# Side-chain swaps in a minibinder against a DUF1572 family protein

The target was a DUF1572 family protein from Bacteroidota.

Target sequence: METKIIIDFFERDLNKLKEEINLYKNEFDLWKVEKEIKNSTGNLTLHIIGNLNHFIGAILGNTGYVRERDKEFSDSNILASKMIKEIDAIIILTKKIVSKYSDEELQQDYPQEFLGKTVSNTFILIQLLVHLNYHLGQINYHRRLTCK

Starting minibinder: SEPPTPEEEAEARLALKRQHASLNPNDPALQTLMRLSGRHAVALLRLHRAFMSGEISAERVRRWARRHLSPEEQAAVDELVKKGEAFAADFQD

The two are predicted to dock like this:
Amino acid sequence: METKIIIDFFERDLNKLKEEINLYKNEFDLWKVEKEIKNSTGNLTLHIIGNLNHFIGAILGNTGYVRERDKEFSDSNILASKMIKEIDAIIILTKKIVSKYSDEELQQDYPQEFLGKTVSNTFILIQLLVHLNYHLGQINYHRRLTCK
Amino acid sequence: SEPPTPEEEAEARLALKRQHASLNPNDPALQTLMRLSGRHAVALLRLHRAFMSGEISAERVRRWARRHLSPEEQAAVDELVKKGEAFAADFQD
């Protein structure tokens, strides 16, 4: 069943994000930017939180979340504990919203076009997982390069 | 060239609503976009889709709006383009 698979991958990867954050012994390193690294782990985490709250929460779940994308990249020194609570909330929210979809409903149109095209709910959810994993890769390397 | 059919106008308004992605039906920018003439709605949709697919720049859409639309309508198009830029940035970086 596609719905359960999607939920399981979101839970796996969001738990991996929390694991990566918790490996920063000094929380200030979450926000460190060096050389050719354009975005810190802290900002990438805020970005993931905003992205999922918007595309899953606001659009599919009608949560009323209002995204401020610019702040995802301009804010700094947010407590790791606060970000972890927000990630936990997203795990719960994703399970709640996505579990309500049958496989047939996942094949229906997502309410927003993807890059100028109509796409299914499944397509968007997979794109969001791809996006999360892309940033998890960046976060893993930021941690390895920043945390000695 | 030819004026759009009622079906083309209806499709354009629905697509622009989906691209704006506002969940508030009273959002002023969304309401302004929904009030565009049929000709302007179809033209905007086509330009915005071309922008979202990477065929033209966001500036090309804004330039069209400056030539054809009122200041209120231009502001609504600017908001639509900003949302499209944010959307694209999520999936291209």

All structures and the effects of every swap were inferred by computation, not measured.

## R to E at position 18, F to L at position 91

In the starting design, which served as the parent sequence, R18 rested on target P111, and F91 sat among target F55, F114, Q127 and L128. With both swapped, the parent sequence remained by far the better predicted binder. The mutant could not be placed reliably. Leucine may have underfilled the ring's site, though the charge reversal could also have mattered.

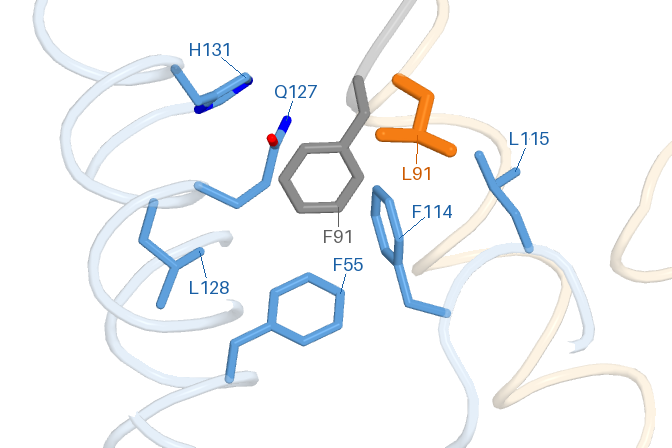
F to L at position 91, with the old side chain gray, the new one orange, and target residues including F55, F114 and L128 blue. The close-ups each come from a single predicted structure, whose polar contacts are dashed; a bond that most other predictions lack is treated as absent in the text.

## A to H at position 21, A to Q at position 89

Two binder alanines were enlarged: A21, which lay against target Q112, and A89, which grazed target R69. The prediction for the pair was a setback. No dependable complex emerged, so crowding by histidine near target Q112 was only a possibility.

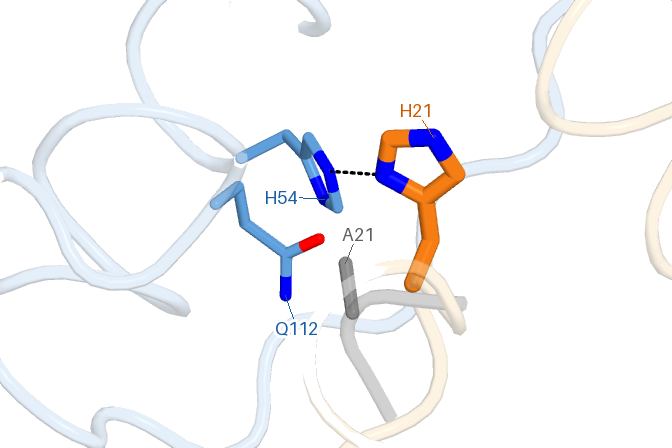
A to H at position 21, beside target H54 and Q112.

## M to L at position 52, A to E at position 86

Binder M52, in helix 3, leaned on target L115, while A86, in helix 5, just reached target R69. Under these swaps, predicted affinity stayed about level, and neither was kept. L52 met target L115 and G116, suggesting that another hydrophobic side chain could serve. E86 lay along target R69, but repulsion from target D70 may have offset any benefit.

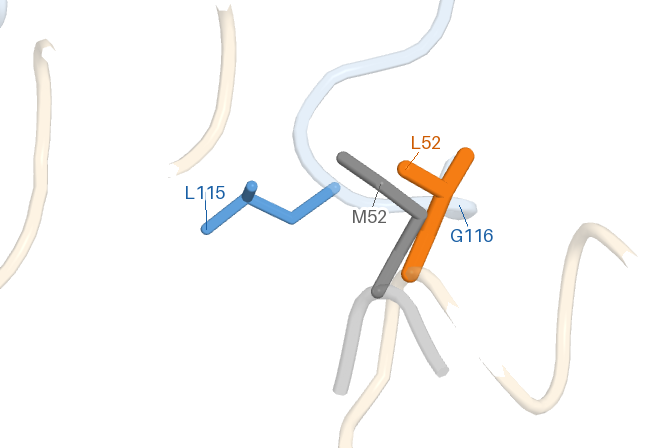
M to L at position 52, with target L115 and G116.

## R to H at position 18, L to V at position 23

This mutant shortened binder R18, which contacted target P111, and the binder's loop residue L23, which contacted target A58. Once the swaps were made, the parent sequence was predicted to bind much better than the mutant. The binding mode was uncertain; either shorter side chain may have fallen short of its partner.

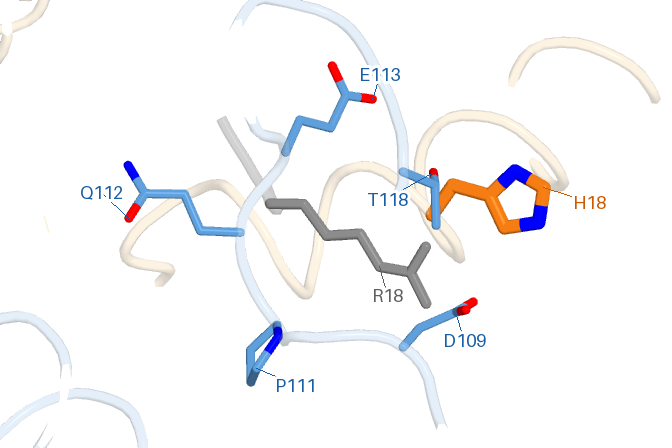
R to H at position 18, overlaid on the parent's pose near target P111, Q112 and T118.

## F to W at position 87

Binder F87 nestled among target F55, Q112, F114 and L115. This single swap amounted to a predicted step backward. It yielded no trustworthy pose, but tryptophan's double ring was plausibly too bulky for this largely hydrophobic site.

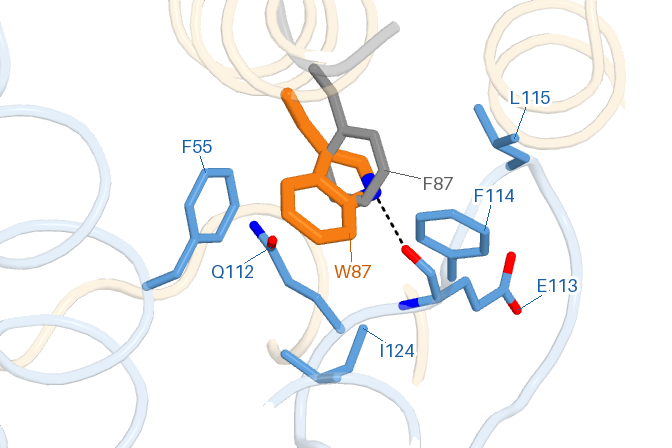
F to W at position 87, among target F55, Q112, F114 and L115.

## Q to N at position 19

Binder Q19, in helix 1, lay against target E113 and hydrogen-bonded to it. With the amide side chain one carbon shorter, predicted affinity rose, and this mutant became the parent sequence. N19 kept those contacts and added a hydrogen bond to the backbone of E113, so the shorter reach probably positioned the amide better against this target loop.

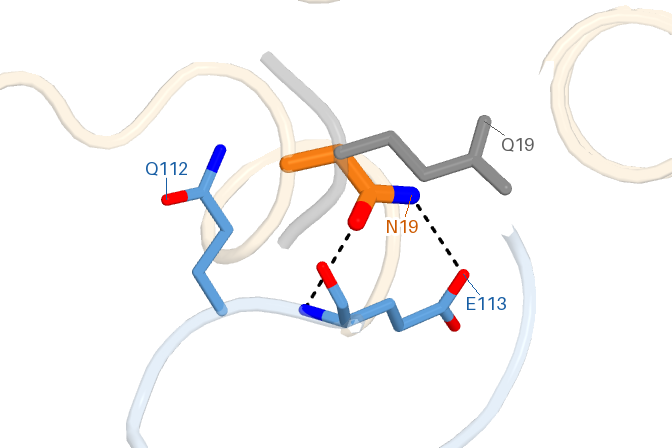
Q to N at position 19, beside target Q112 and E113.

## L to F at position 23, L to A at position 45

Binder L23 touched target A58, whereas binder L45 only skimmed target E113. After both swaps, the parent sequence was still much the stronger predicted binder. No reliable placement was found. The ring may have crowded the target, or alanine may have loosened the binder's own packing around helix 3.

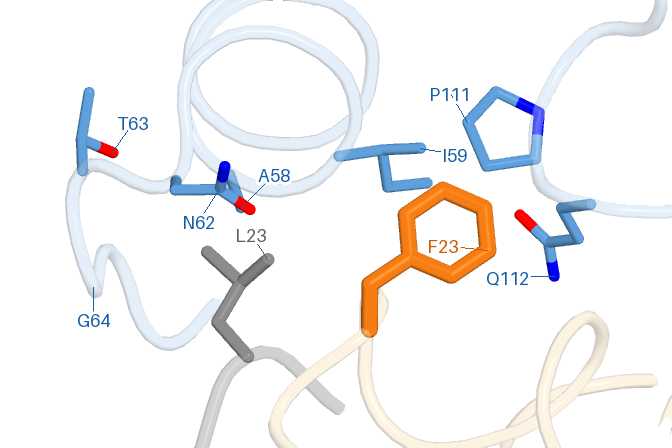
L to F at position 23, overlaid on the parent's pose near target A58, I59 and N62.

## M to F at position 52, D to Q at position 90

Binder M52 contacted target L115. Binder D90 formed salt bridges with target R67 and R69 and a hydrogen bond with target N51. The computed verdict was a major setback, with no convincing complex. Neutral glutamine cannot form salt bridges, a likely cost, although the added ring may have contributed.

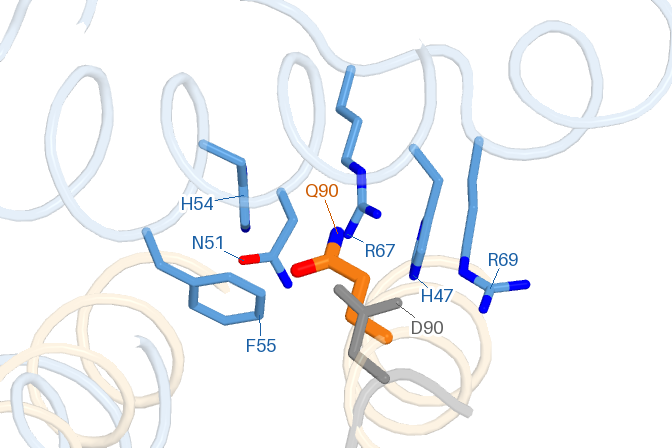
D to Q at position 90, overlaid on the parent's pose near target N51, R67 and R69.

## R to Y at position 49, A to W at position 89

Aromatic residues replaced binder R49, which formed a salt bridge with target E113 and touched target G116, and binder A89, at the edge of target R69. Predicted affinity fell steeply. The pose was unresolved, leaving the lost charge pair and tryptophan's bulk as plausible causes.

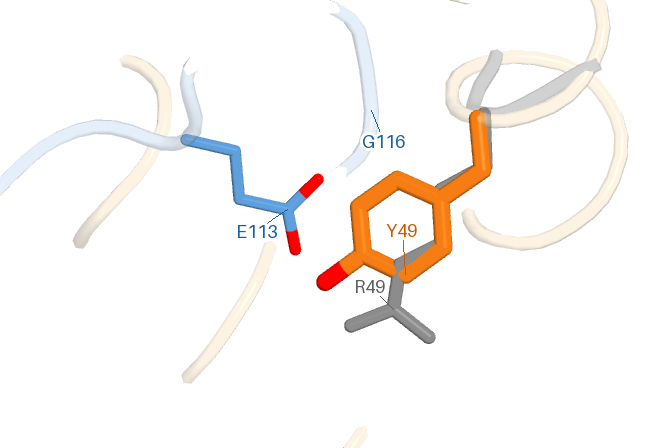
R to Y at position 49, overlaid on the parent's pose near target E113 and G116.

## A to D at position 86, F to M at position 87

Binder A86 had little contact with target R69, while its neighbor F87 pressed against target F55, Q112, F114 and L115. With these swaps, the parent sequence was far outperformed in predicted binding, and both were carried forward alongside N19.

D86 settled against target R69, and M87 kept the ring's partners, perhaps fitting them better through its flexibility. Elsewhere, binder K82 gained a salt bridge with target D70 and binder F91 reached target H131, while binder R49 left target G116. Neither swap was tested alone, so the credit belonged to the pair.

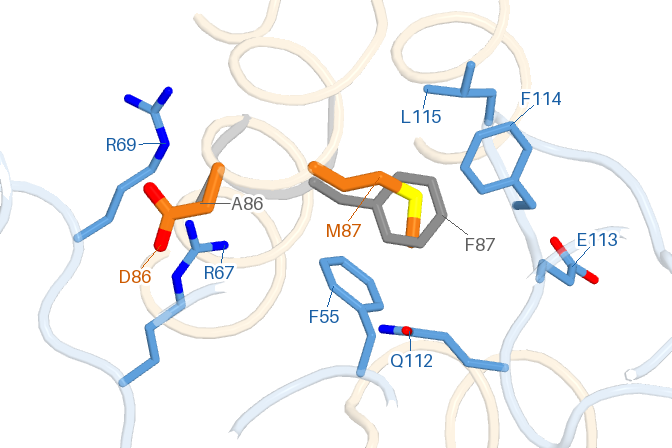
A to D at position 86 and F to M at position 87, with target F55, R69, F114 and L115.

## L to R at position 23

In the new parent sequence, L23 rested on target N62. The predicted result was a neutral change, and leucine stayed. R23 only brushed target A58, I59, N62 and P111, suggesting that this position did not require a hydrophobic side chain.

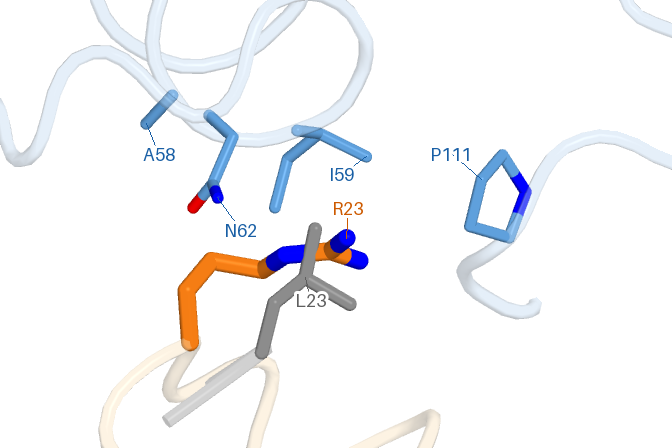
L to R at position 23, near target A58, I59, N62 and P111.

## M to Y at position 87, D to Q at position 90

Binder M87 occupied the site around target F55 and F114, and binder D90 engaged target N51, R67 and R69. Under these swaps, modelled affinity dropped sharply, and no clear binding mode remained. Tyrosine may have been too large or polar, compounding the loss of the salt bridges.

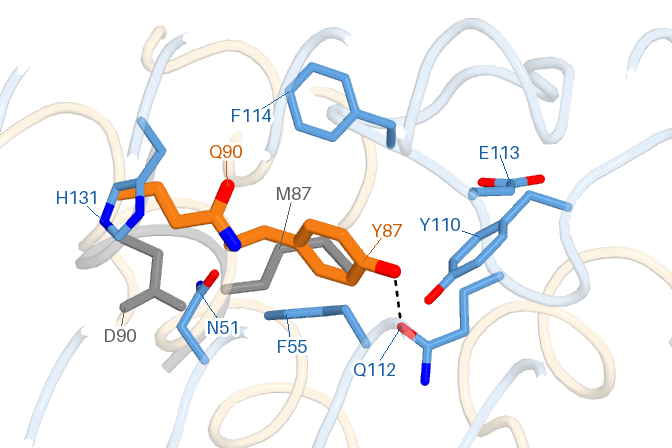
M to Y at position 87 and D to Q at position 90, with target N51, F55 and F114.

## A to S at position 21, M to R at position 52

Binder A21 lightly touched target I59 and Q112, and binder M52 lay on target L115. Set against this mutant, the parent sequence was expected to bind far better. Yet S21 hydrogen-bonded to target Q112, and R52 bonded to the backbone of target E113 while still touching L115. These contacts did not explain the loss, though placing a charge against leucine may have been costly.

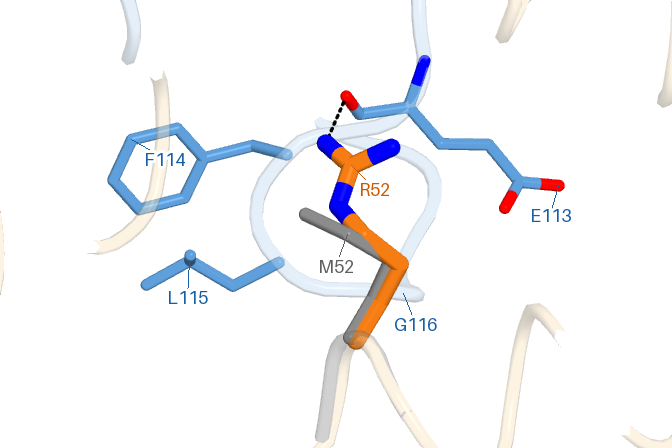
M to R at position 52, beside target E113 and L115.

## D to Q at position 90, F to N at position 91

Amides replaced binder D90, the partner of target N51, R67 and R69, and binder F91, which met target F55, F114, Q127, L128 and H131. In sum, the prediction was a severe setback. The mutant had no credible pose, probably because helix 5 gave up charge pairing and hydrophobic burial together.

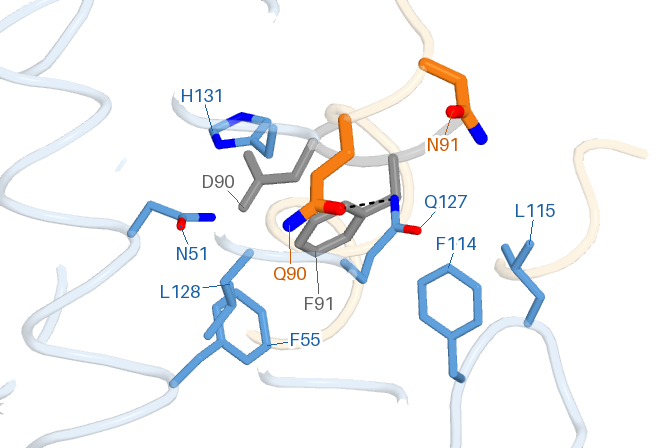
D to Q at position 90 and F to N at position 91, with target N51, F55, F114 and H131.

## R to Q at position 18, Q to I at position 92

Binder R18 now made only glancing contact with target P111, Q112 and T118, while binder Q92 leaned on target L115. Computed affinity moved far downward with these swaps. Q18 stayed at the margin, and I92 made a backbone hydrogen bond with target Y134. Binder L23 lost its packing on target N62, as did binder M87 on target L115, hinting at a wider shift in fit.

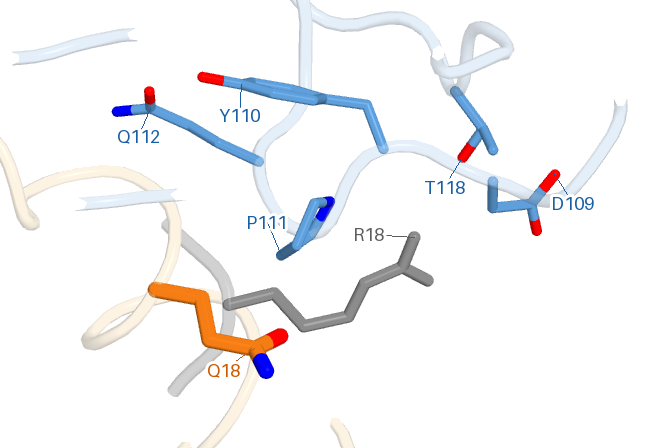
R to Q at position 18, near target Y110, P111 and Q112.

## L to Q at position 23, S to Q at position 53

Glutamines replaced binder L23, which lay against target N62, and binder S53, which scarcely reached target L115. With both in place, the parent sequence was outperformed in predicted binding, and the mutant succeeded it. Q23 hydrogen-bonded to the backbone of target A58 and packed against A58 and G64, while Q53 bonded to the backbone of target G116. Long, neutral amides seemed to suit these accessible backbone groups, though their separate contributions were unknown.

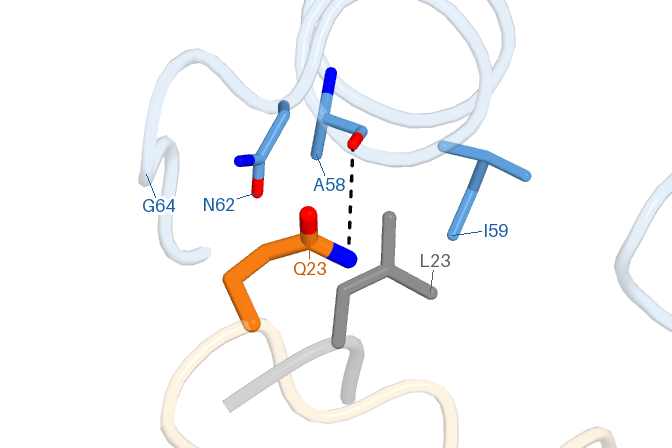
L to Q at position 23, with target A58, N62 and G64.

## D to G at position 86, F to S at position 91

Binder D86 lay on target R69, near the like charge of target D70, and binder F91 filled the site lined by target F55, F114, Q127, L128 and H131. The predicted outcome was a large setback. G86 hardly reached R69, S91 traded the ring's partners for target L115, and binder Q92 lost its contact there. The vacated site was a likely cause, and glycine may also have weakened helix 5.

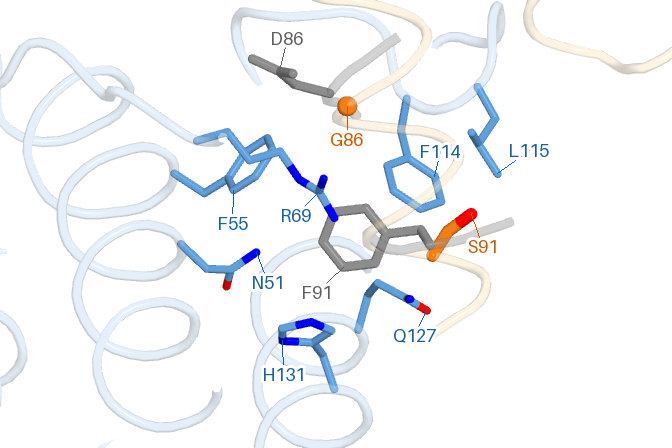
D to G at position 86 and F to S at position 91, with target F55, R69, F114 and L115.

## The resulting design

The best design carried Q to N at position 19, L to Q at position 23, S to Q at position 53, A to D at position 86 and F to M at position 87. It was predicted to bind far better than the start, with a confidently modelled interface.

Final sequence: SEPPTPEEEAEARLALKRNHASQNPNDPALQTLMRLSGRHAVALLRLHRAFMQGEISAERVRRWARRHLSPEEQAAVDELVKKGEDMAADFQD

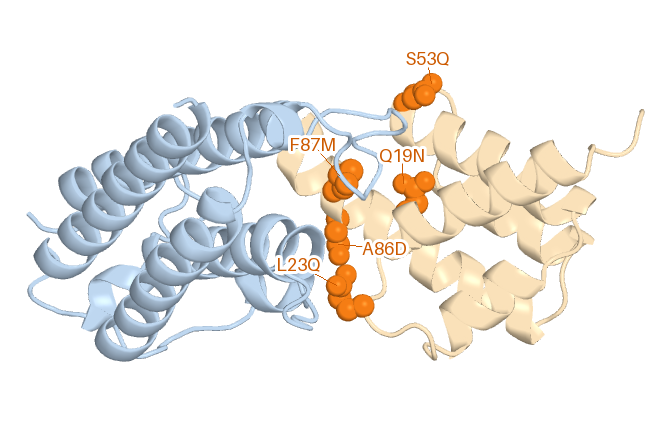
The final complex, with the target pale blue, the binder pale orange, and side chains that differ from the start as orange spheres.

## What this target wants from a binder

The predictions favored a binder anchored by helix 5, with phenylalanine at position 91 and flexible methionine at 87 against target F55 and F114, and aspartate at 90 facing target R67 and R69. Methionine's gain came jointly with aspartate at 86, beside target R69.

Around that core, they favored asparagine at 19 and arginine at 49 for target E113, methionine or leucine at 52 for target L115, and glutamines at 23 and 53 reaching the target's backbone. Arginine stayed at 18, where it ultimately hydrogen-bonded to the backbone of target Y110 and P111.

They disfavored tryptophan at 87, as well as mutants that shrank binder F91, neutralized D90, replaced R18 or R49, or put arginine or phenylalanine at 52. Apart from the tryptophan, these warnings came from paired swaps, so the blame on any one position remained an inference.